# Reshaping a nanobody against a cupin domain

The target is a eukaryotic protein containing a cupin type-2 domain. The site is a patch of strands and neighbouring loops, where hydrophobic side chains lie among charged ones. Nothing here is measured: structures and outcomes alike are predictions.

Target sequence: MHAARFSGQPCLNSGALKSRRRTTFPVEFKVSMNLKIEKWDSRTLGELSRRAMLDKLQREGYNTTVYTFGPGTSFGDHSHPVDKKDAILGGRFLFRMGGEEVILEPGDQLEVPKGKTHYAECVGSEPVTFVDASKQSIL

Starting nanobody: DVQLQASGGGSVQAGGSLRLSCVASQNILSFLQMGWYRQVPGSQRERVALIFKGETYPAGSVEGRFTISRDNAKNSIYLQMNNLKPEDSAVYYCRALSDNSYWGQGTQVTVSS

Here is the predicted structure of the unmutated complex.
């Protein structure tokens, strides 16, 4: 459900964990059956920052790339052959998948299952900075 | 269950104004976001304007002409539509998002040239 194509492919460029077990799991909520969003838990992860988010995602086994796009940038309906997360560092990123639409804010980490068609758009007046986190297909 | 009641549609001449209202049966602070969408026959519903944590996000096609607002005391959101054009003719729906999407009944807006 995407309106425009983006050949810069932040969703495709993905060019390759916890150090200890926690007694509680990270805070997670579902907007619907199709949207799984993890919130940034500063009590366990410290203040949100690019480095902290990259460290977390890399510990989870993701290859990470950071993108920044200006207001109004949109990414038309598309999908990927690998599981991904989109993790927001700044701005407001509107995301639509599985018939549901939500605005993501800094700290939000959205799971994007392989093959799932989705749309995204930088909304609001600030640029969106996000981490495109992907797992290799052999994982 | 969640009920949303939209009203305020009607017929106007191009250049005119309308104000849509949507009243929720539950406290609107319980929703993650709310907004207005519109649909013409044969097309998918189109986002018109969203409200999220008190911030507003109009679609580019209506920016500067339409304003979404919220009144927490009245459990309502509104869409002020100014400088209406024939292409704004559609059924307008309000939506509230939480554990699911909840949709109001549509209200028809018809703009004649």
């Amino acid at each position: 459900m995407h309106a425009a194509r983006f050949s810069g492919q932040p969703c495709l460029n993905s060019g390759a964990l916890k150090s200890r077990r926690r007694t509680t799991f990270p805070v997670e909520f579902k907007v619907s059956m199709n949207l799984k969003i993890e919130k940034w838990d500063s009590r366990t992860l410290g203040e949100l920052s690019r480095r902290a988010m990259l460290d977390k995602l890399q510990r989870e086994g993701y290859n990470t790339t950071v993108y920044t796009f200006g207001p109004g940038t949109s990414f038309g309906d598309h999908s990927h052959p690998v599981d991904k997360k989109d993790a927001i560092l700044g701005g407001r990123f509107l995301f639509r998948m599985g018939g549901e639409e939500v605005i993501l804010e800094p700290g939000d980490q959205l799971e994007v299952p392989k093959g799932k068609t989705h749309y995204a758009e930088c909304v609001g007046s600030e640029p969106v900075t996000f981490v495109d986190a992907s797992k290799q297909s052999i994982l | 269950d969640v009920q949303l009641q939209a009203s305020g549609g009607g017929s106007v001449q191009a250049g005119g104004s309308l104000r849509l209202s949507c009243v929720a049966s539950q406290n609107i602070l319980s929703f993650l976001q709310m907004g207005w969408y519109r649909q013409v026959p044969g097309s998918q519903r189109e986002r018109v304007a969203l409200i999220f944590k008190g911030e507003t996000y109009p679609a580019g096609s209506v920016e500067g002409r339409f304003t979404i607002s919220r009144d927490n005391a009245k459990n309502s959101i509104y869409l002020q539509m100014n400088n209406l054009k024939p292409e704004d003719s559609a059924v307008y729906y309000c939506r509230a998002l939480s554990d699911n999407s909840y949709w109001g009944q549509g209200t028809q807006v018809t703009v004649s040239s």

Numbering runs sequentially along each chain, without an antibody scheme. Every change is in the binder, and each round is compared with the incumbent, the best design so far.

At the start, binder Gln33 in CDR1 hydrogen-bonds to the backbone of target Glu101 and Ile103. In CDR2, Leu50, Phe52 and Tyr57 gather around target Ile103, while Lys53 pairs with target Glu105. CDR3 reaches target Val31, Glu100 and Val102.

## 1. What do Glu55Asp and Arg95His do?

The variant ranks higher and becomes the incumbent. In CDR2, Asp55 forms a salt bridge with target Arg92, where Glu55 had no steady partner. In CDR3, His95 only grazes target Glu100, giving up the arginine's salt bridge to it and a hydrogen bond to the target's Glu101 backbone. The binder shifts, and its framework Tyr37 takes up a bond to that backbone. The new charge pair may help, but neither change is tested alone.

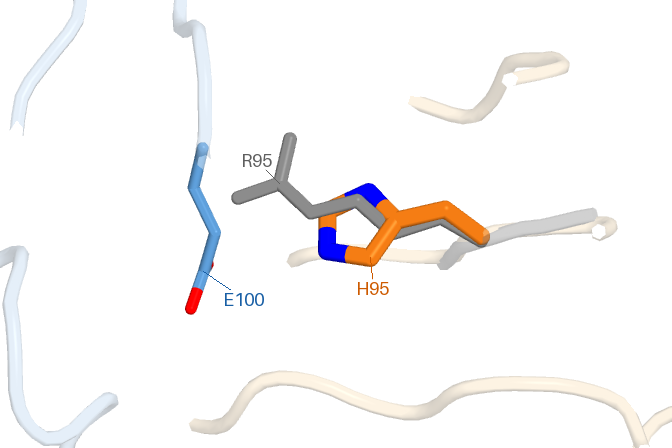
Arg95His near target Glu100, with the old binder laid onto the new pose, the old side chain gray, the new one orange and the target blue. Throughout, dashed lines are the polar contacts of just the one model drawn; the text follows the consensus of the predictions, so the two can differ.

## 2. How do Asn100Gln and Ser101Glu fare?

Predicted affinity is much lower. In the incumbent's CDR3, Asn100 brushes target Val31 and Ser32, while Ser101 rests on Ser32 and hydrogen-bonds to target Glu100. A carboxylate at 101 could repel that glutamate, but the variant has no reliable pose in which to check this.

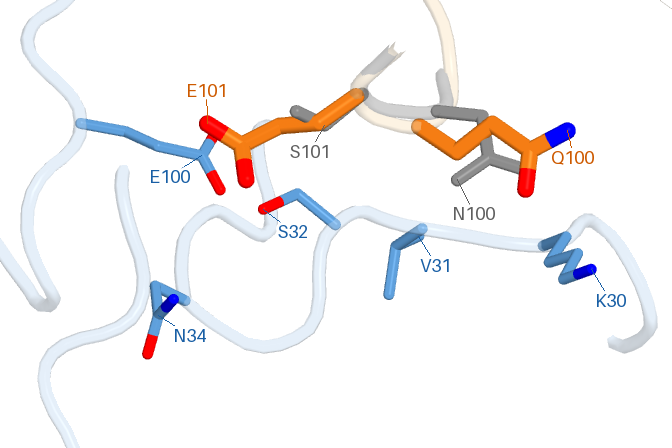
Asn100Gln and Ser101Glu, overlaid on the earlier pose near target Val31, Ser32 and Glu100.

## 3. What about Phe52Ile with Ser101Lys?

This pair ranks far lower, and its placement is uncertain. Isoleucine removes the ring that lies against target Arg92, Ile103 and Glu105. Lysine should complement target Glu100 in charge, but its length may suit the position poorly compared with serine.

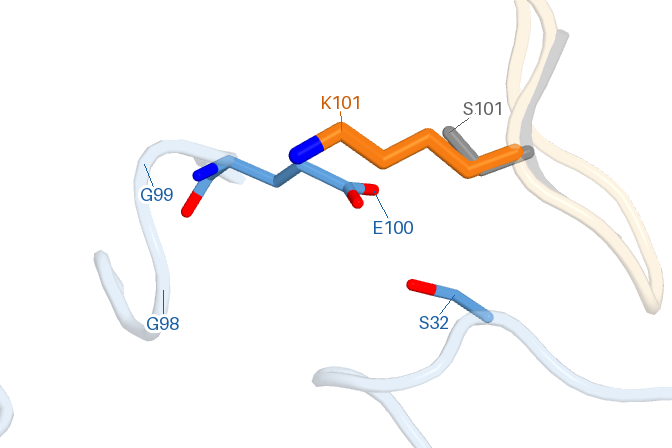
Ser101Lys, overlaid on the earlier pose near target Ser32, Gly99 and Glu100.

## 4. What follows from Leu32Arg and Phe52Tyr?

The result is superior by the score, and both changes carry forward. Leu32 in CDR1 hardly meets the target. Arg32 lies along target Ile37 and Val102, hydrogen-bonds to the Ile103 backbone and forms a salt bridge with Asp108, despite the like charge of target Lys39 nearby. Tyr52 retains the ring's packing and adds a hydrogen bond to target Glu105. Both plausibly contribute by offering polar groups to acidic partners.

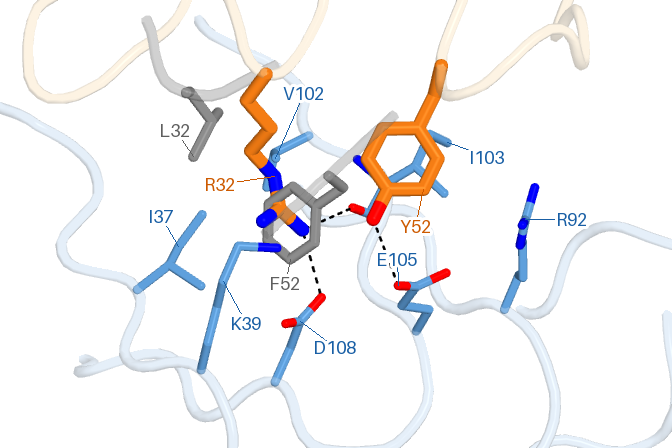
Leu32Arg and Phe52Tyr among target Ile37, Lys39, Arg92, Ile103, Glu105 and Asp108.

## 5. Where do Tyr52His and Ser101Leu lead?

They are expected to hurt considerably. The smaller His52 still touches target Ile103 and Glu105, but loses the Glu105 hydrogen bond and the contact with Arg92. Leu101 has no hydroxyl for target Glu100, and its backbone bond moves from target Ser32 to Val31. Either set of losses could matter.

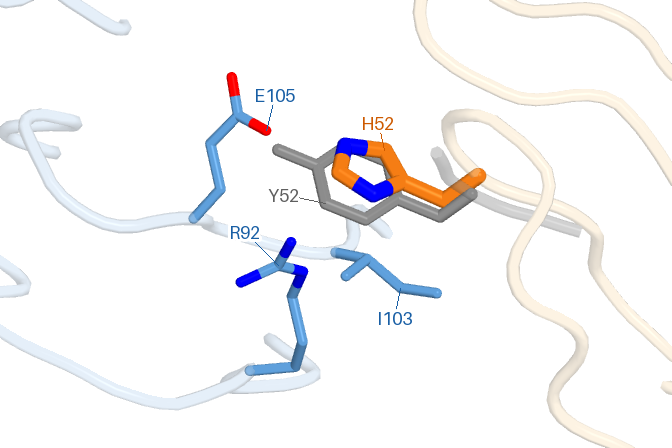
Tyr52His beside target Arg92, Ile103 and Glu105, with the old binder laid onto the new pose.

## 6. What happens with Leu97His and Tyr102Ile?

The design ranks about the same, so the incumbent stays. In CDR3, His97 keeps the leucine's contact with target Val102 and also reaches Leu35, hydrogen-bonding to its backbone. Meanwhile Ile102 lets go of target Val31, and binder Arg32 slips off target Val102. Gains and losses may cancel.

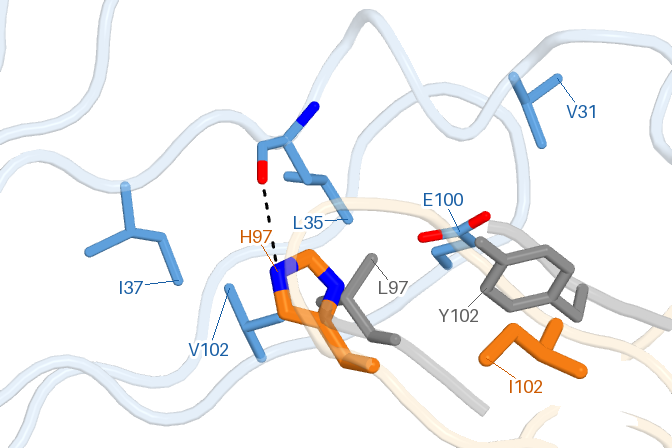
Leu97His and Tyr102Ile near target Val31, Leu35 and Val102.

## 7. How do Leu50His and Tyr57Leu compare?

They are markedly inferior by the score, and no dependable pose emerges. In the incumbent, Leu50 sits against target Glu101 and Ile103, while Tyr57 covers target Ile103 and Val123 and hydrogen-bonds to Arg92. A polar ring at 50 and a shorter, nonpolar chain at 57 may both fit this surface less well.

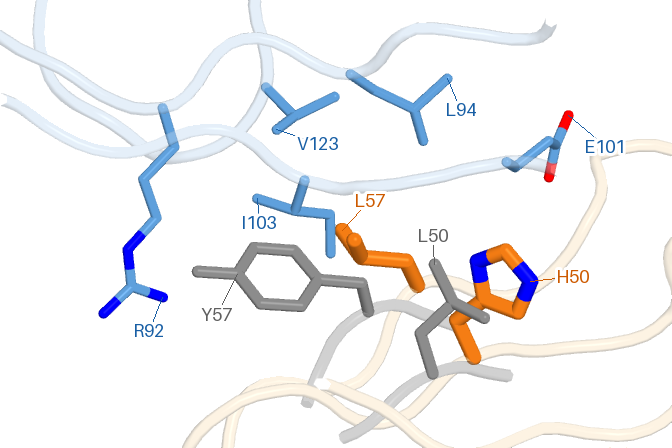
Leu50His and Tyr57Leu near target Arg92, Glu101, Ile103 and Val123.

## 8. What is the effect of Arg32Phe and Gln33Lys?

Predicted affinity is far lower, with the binder's position unresolved. Phenylalanine cannot reproduce the arginine's salt bridge to target Asp108. Gln33 bonds to the backbone of target Glu101 and Ile103 through an amide that can both donate and accept hydrogen bonds, whereas lysine's side chain only donates.

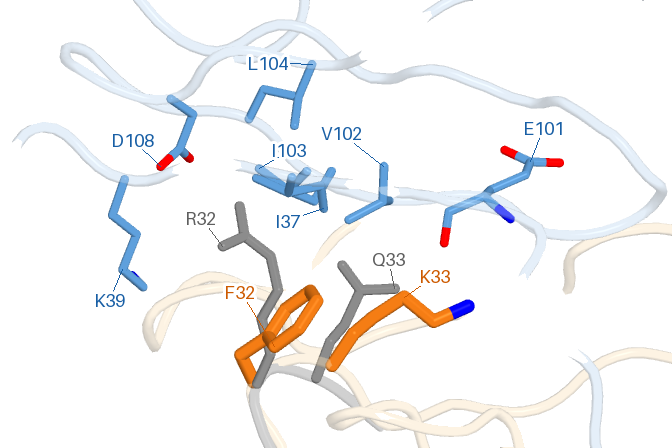
Arg32Phe and Gln33Lys, overlaid on the earlier pose near target Glu101, Ile103 and Asp108.

## 9. And Tyr57Ser with Ser101Ala?

The variant ranks much lower. Ser57 only skims target Val123 and Gly124, leaving Ile103 and Arg92 behind. Ala101 loses the hydrogen bond to target Glu100. Alanine is small, so bulk alone is unlikely to explain the outcomes at 101, although the lost ring at 57 confounds the comparison.

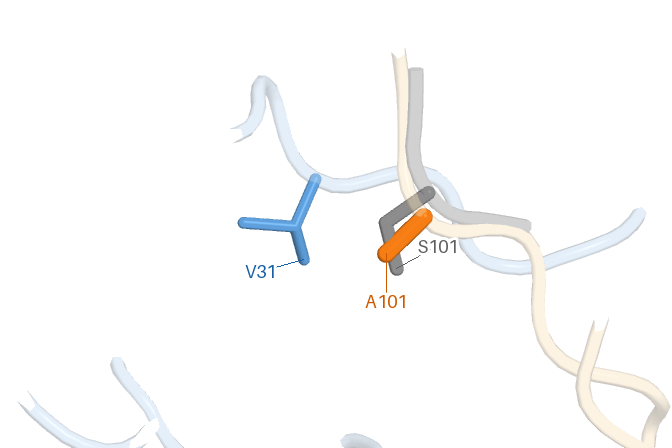
Ser101Ala near target Val31, with the old binder laid onto the new pose.

## 10. What comes of Arg32Leu and Asn100Asp?

This combination is expected to hurt. The restored leucine touches target Lys30, and the arginine's links to target Ile37, Val102, Ile103 and Asp108 disappear. Asp100 makes only glancing contact around target Val31, where asparagine rested. The result suggests that Arg32 contributes, without isolating it.

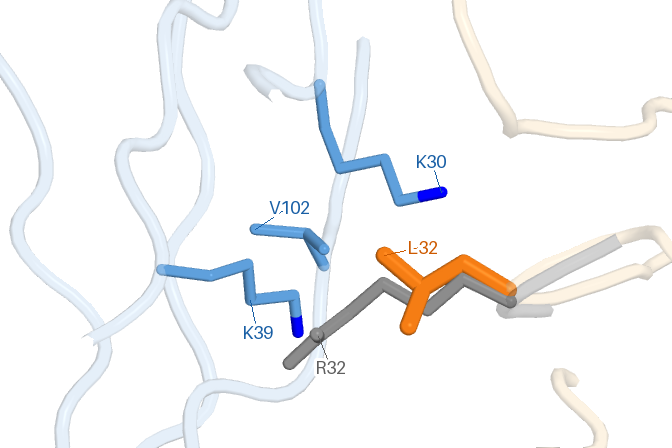
Arg32Leu near target Lys30, Lys39 and Val102, with the old binder laid onto the new pose.

## 11. How does the design respond to Tyr52Ile and Asp55Glu?

It is inferior by the score. Ile52 holds on to target Ile103 but loses Arg92 and Glu105. Glu55 preserves the salt bridge with target Arg92, so either acid can reach it in a suitable pose. That makes the missing tyrosine the likelier cause.

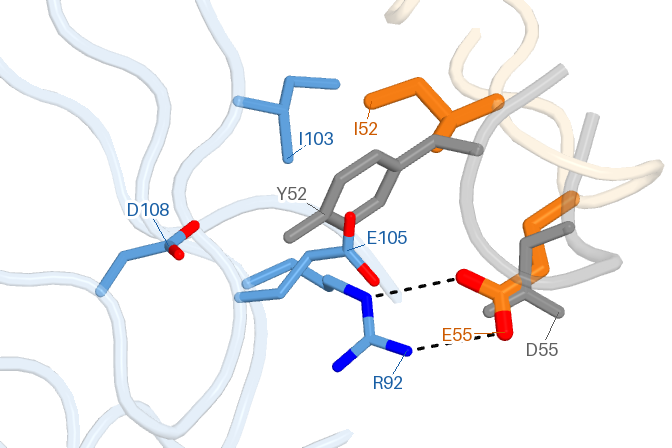
Tyr52Ile and Asp55Glu beside target Arg92, Ile103 and Glu105.

## 12. What do Tyr52Pro and Tyr102Phe bring?

They bring much lower predicted affinity. Pro52 retains only target Ile103, and neighbouring binder Lys53 loses its salt bridge to target Glu105. Proline's constrained backbone may disturb CDR2. Phe102 also moves from target Val31 to Lys30.

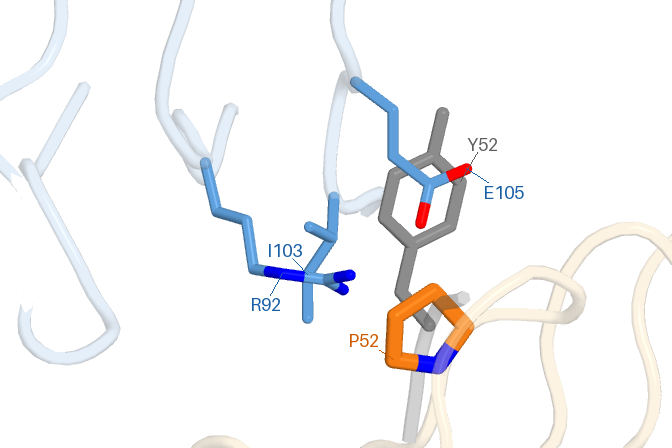
Tyr52Pro beside target Arg92, Ile103 and Glu105, with the old binder laid onto the new pose.

## 13. How do Leu50Ala and Asp99Tyr turn out?

The pair is expected to hurt substantially. Ala50 leaves target Glu101 and scarcely reaches Ile103, and in the shifted pose binder Asp55 parts from target Arg92. Position 99 in CDR3 has little contact with either side chain, which points toward lost packing at 50.

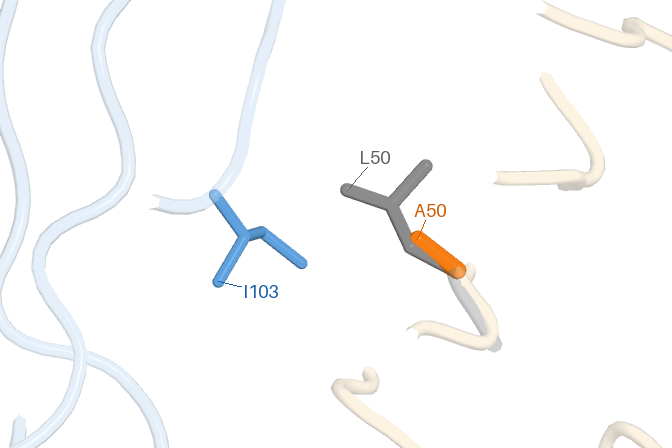
Leu50Ala near target Ile103, with the old binder laid onto the new pose.

## 14. What about Tyr57Phe and Tyr102Phe?

Together they rank lower. Phe57 still covers target Ile103 and Val123 and adds packing on Arg92 and Gly124, but cannot hydrogen-bond to Arg92. Phe102 loses target Val31. Since that contact also vanishes in round 6 with no net penalty, the hydroxyl at 57 may matter more.

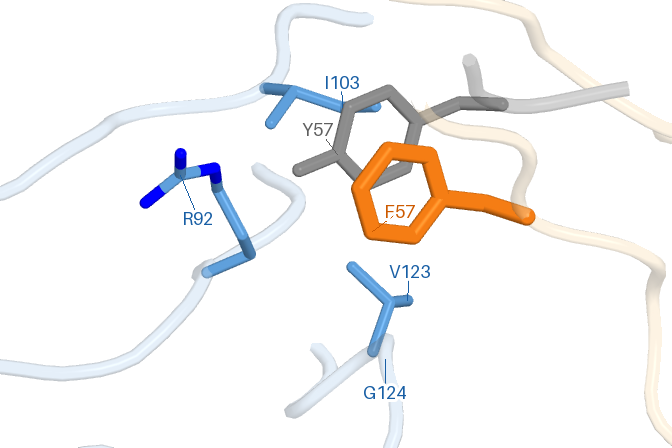
Tyr57Phe among target Arg92, Ile103, Val123 and Gly124.

## 15. What results from Asn100Asp and Ser101Phe?

The design is far inferior by the score. Asp100 loses hold of target Val31. Phe101 presses against target Leu35, Glu100 and Glu101, but forfeits the serine's hydrogen bonds to target Glu100 and the Ser32 backbone. A nonpolar ring is probably a poor neighbour for these carboxylates.

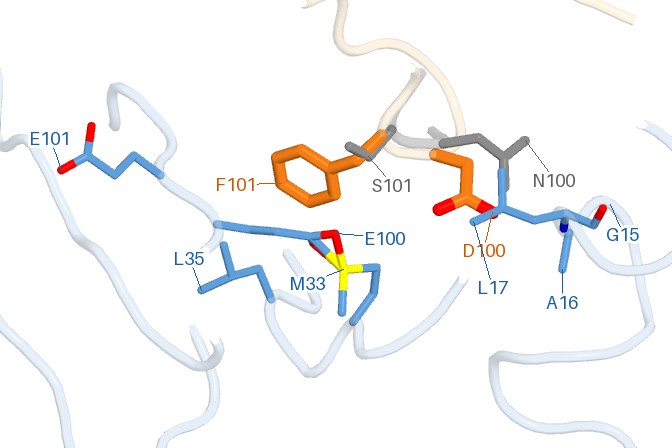
Asn100Asp and Ser101Phe near target Leu35, Glu100 and Glu101, with the old binder laid onto the new pose.

## 16. How do Leu50Pro and Asp55Thr perform?

Predicted affinity is sharply lower. Pro50 leaves target Ile103 and just grazes Glu101, while uncharged Thr55 gives up the salt bridge with target Arg92. CDR2 thus loses packing and charge pairing together, and their effects cannot be separated.

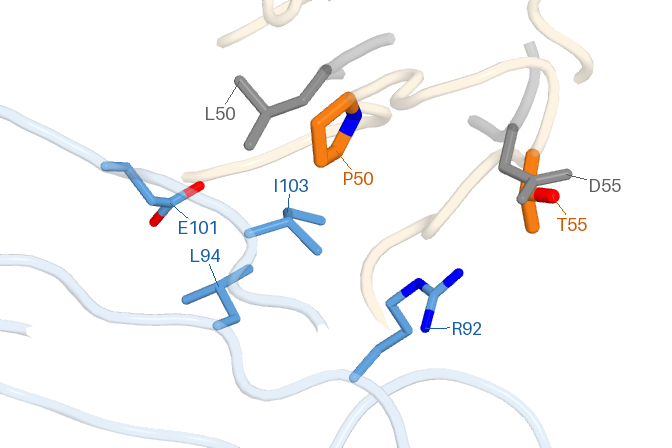
Leu50Pro and Asp55Thr near target Arg92, Glu101 and Ile103.

## What does this target want from a binder?

The best design is the incumbent from round 4, carrying Leu32Arg, Phe52Tyr, Glu55Asp and Arg95His. It ranks far higher than the start, and its interface is predicted with confidence.

Final nanobody: DVQLQASGGGSVQAGGSLRLSCVASQNILSFRQMGWYRQVPGSQRERVALIYKGDTYPAGSVEGRFTISRDNAKNSIYLQMNNLKPEDSAVYYCHALSDNSYWGQGTQVTVSS

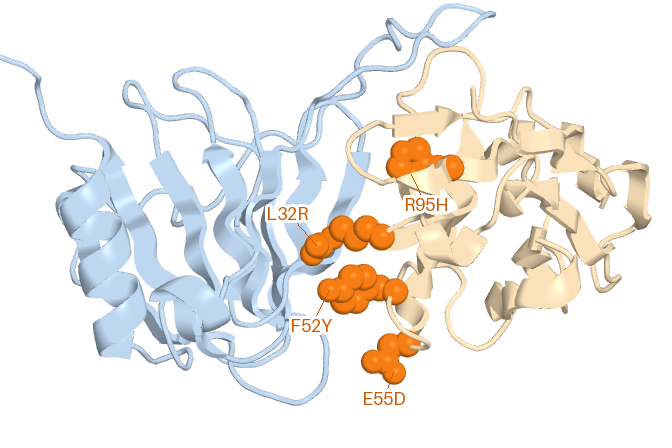
The final complex, with the target pale blue, the binder pale orange and the changed side chains as orange spheres.

Because changes come in pairs, preferences at single positions remain inferences. The predictions favor covering target Ile103 with binder Leu50, Tyr52 and Tyr57, whose tyrosine hydroxyls can also engage target Glu105 and Arg92. Around this core they favor complementary charges: an acid at binder 55 for target Arg92, Lys53 for target Glu105, and Arg32 for target Asp108. Binder Gln33 supplies an amide for the target's strand backbone, and Ser101 a small hydroxyl for target Glu100.

Binder positions 97 and 102 appear more tolerant, and the salt bridge from 95 seems dispensable. The predictions argue against shrinking the CDR2 core, introducing proline at 50 or 52, putting a nonpolar side chain at 32, or replacing Ser101 with a charged or nonpolar residue.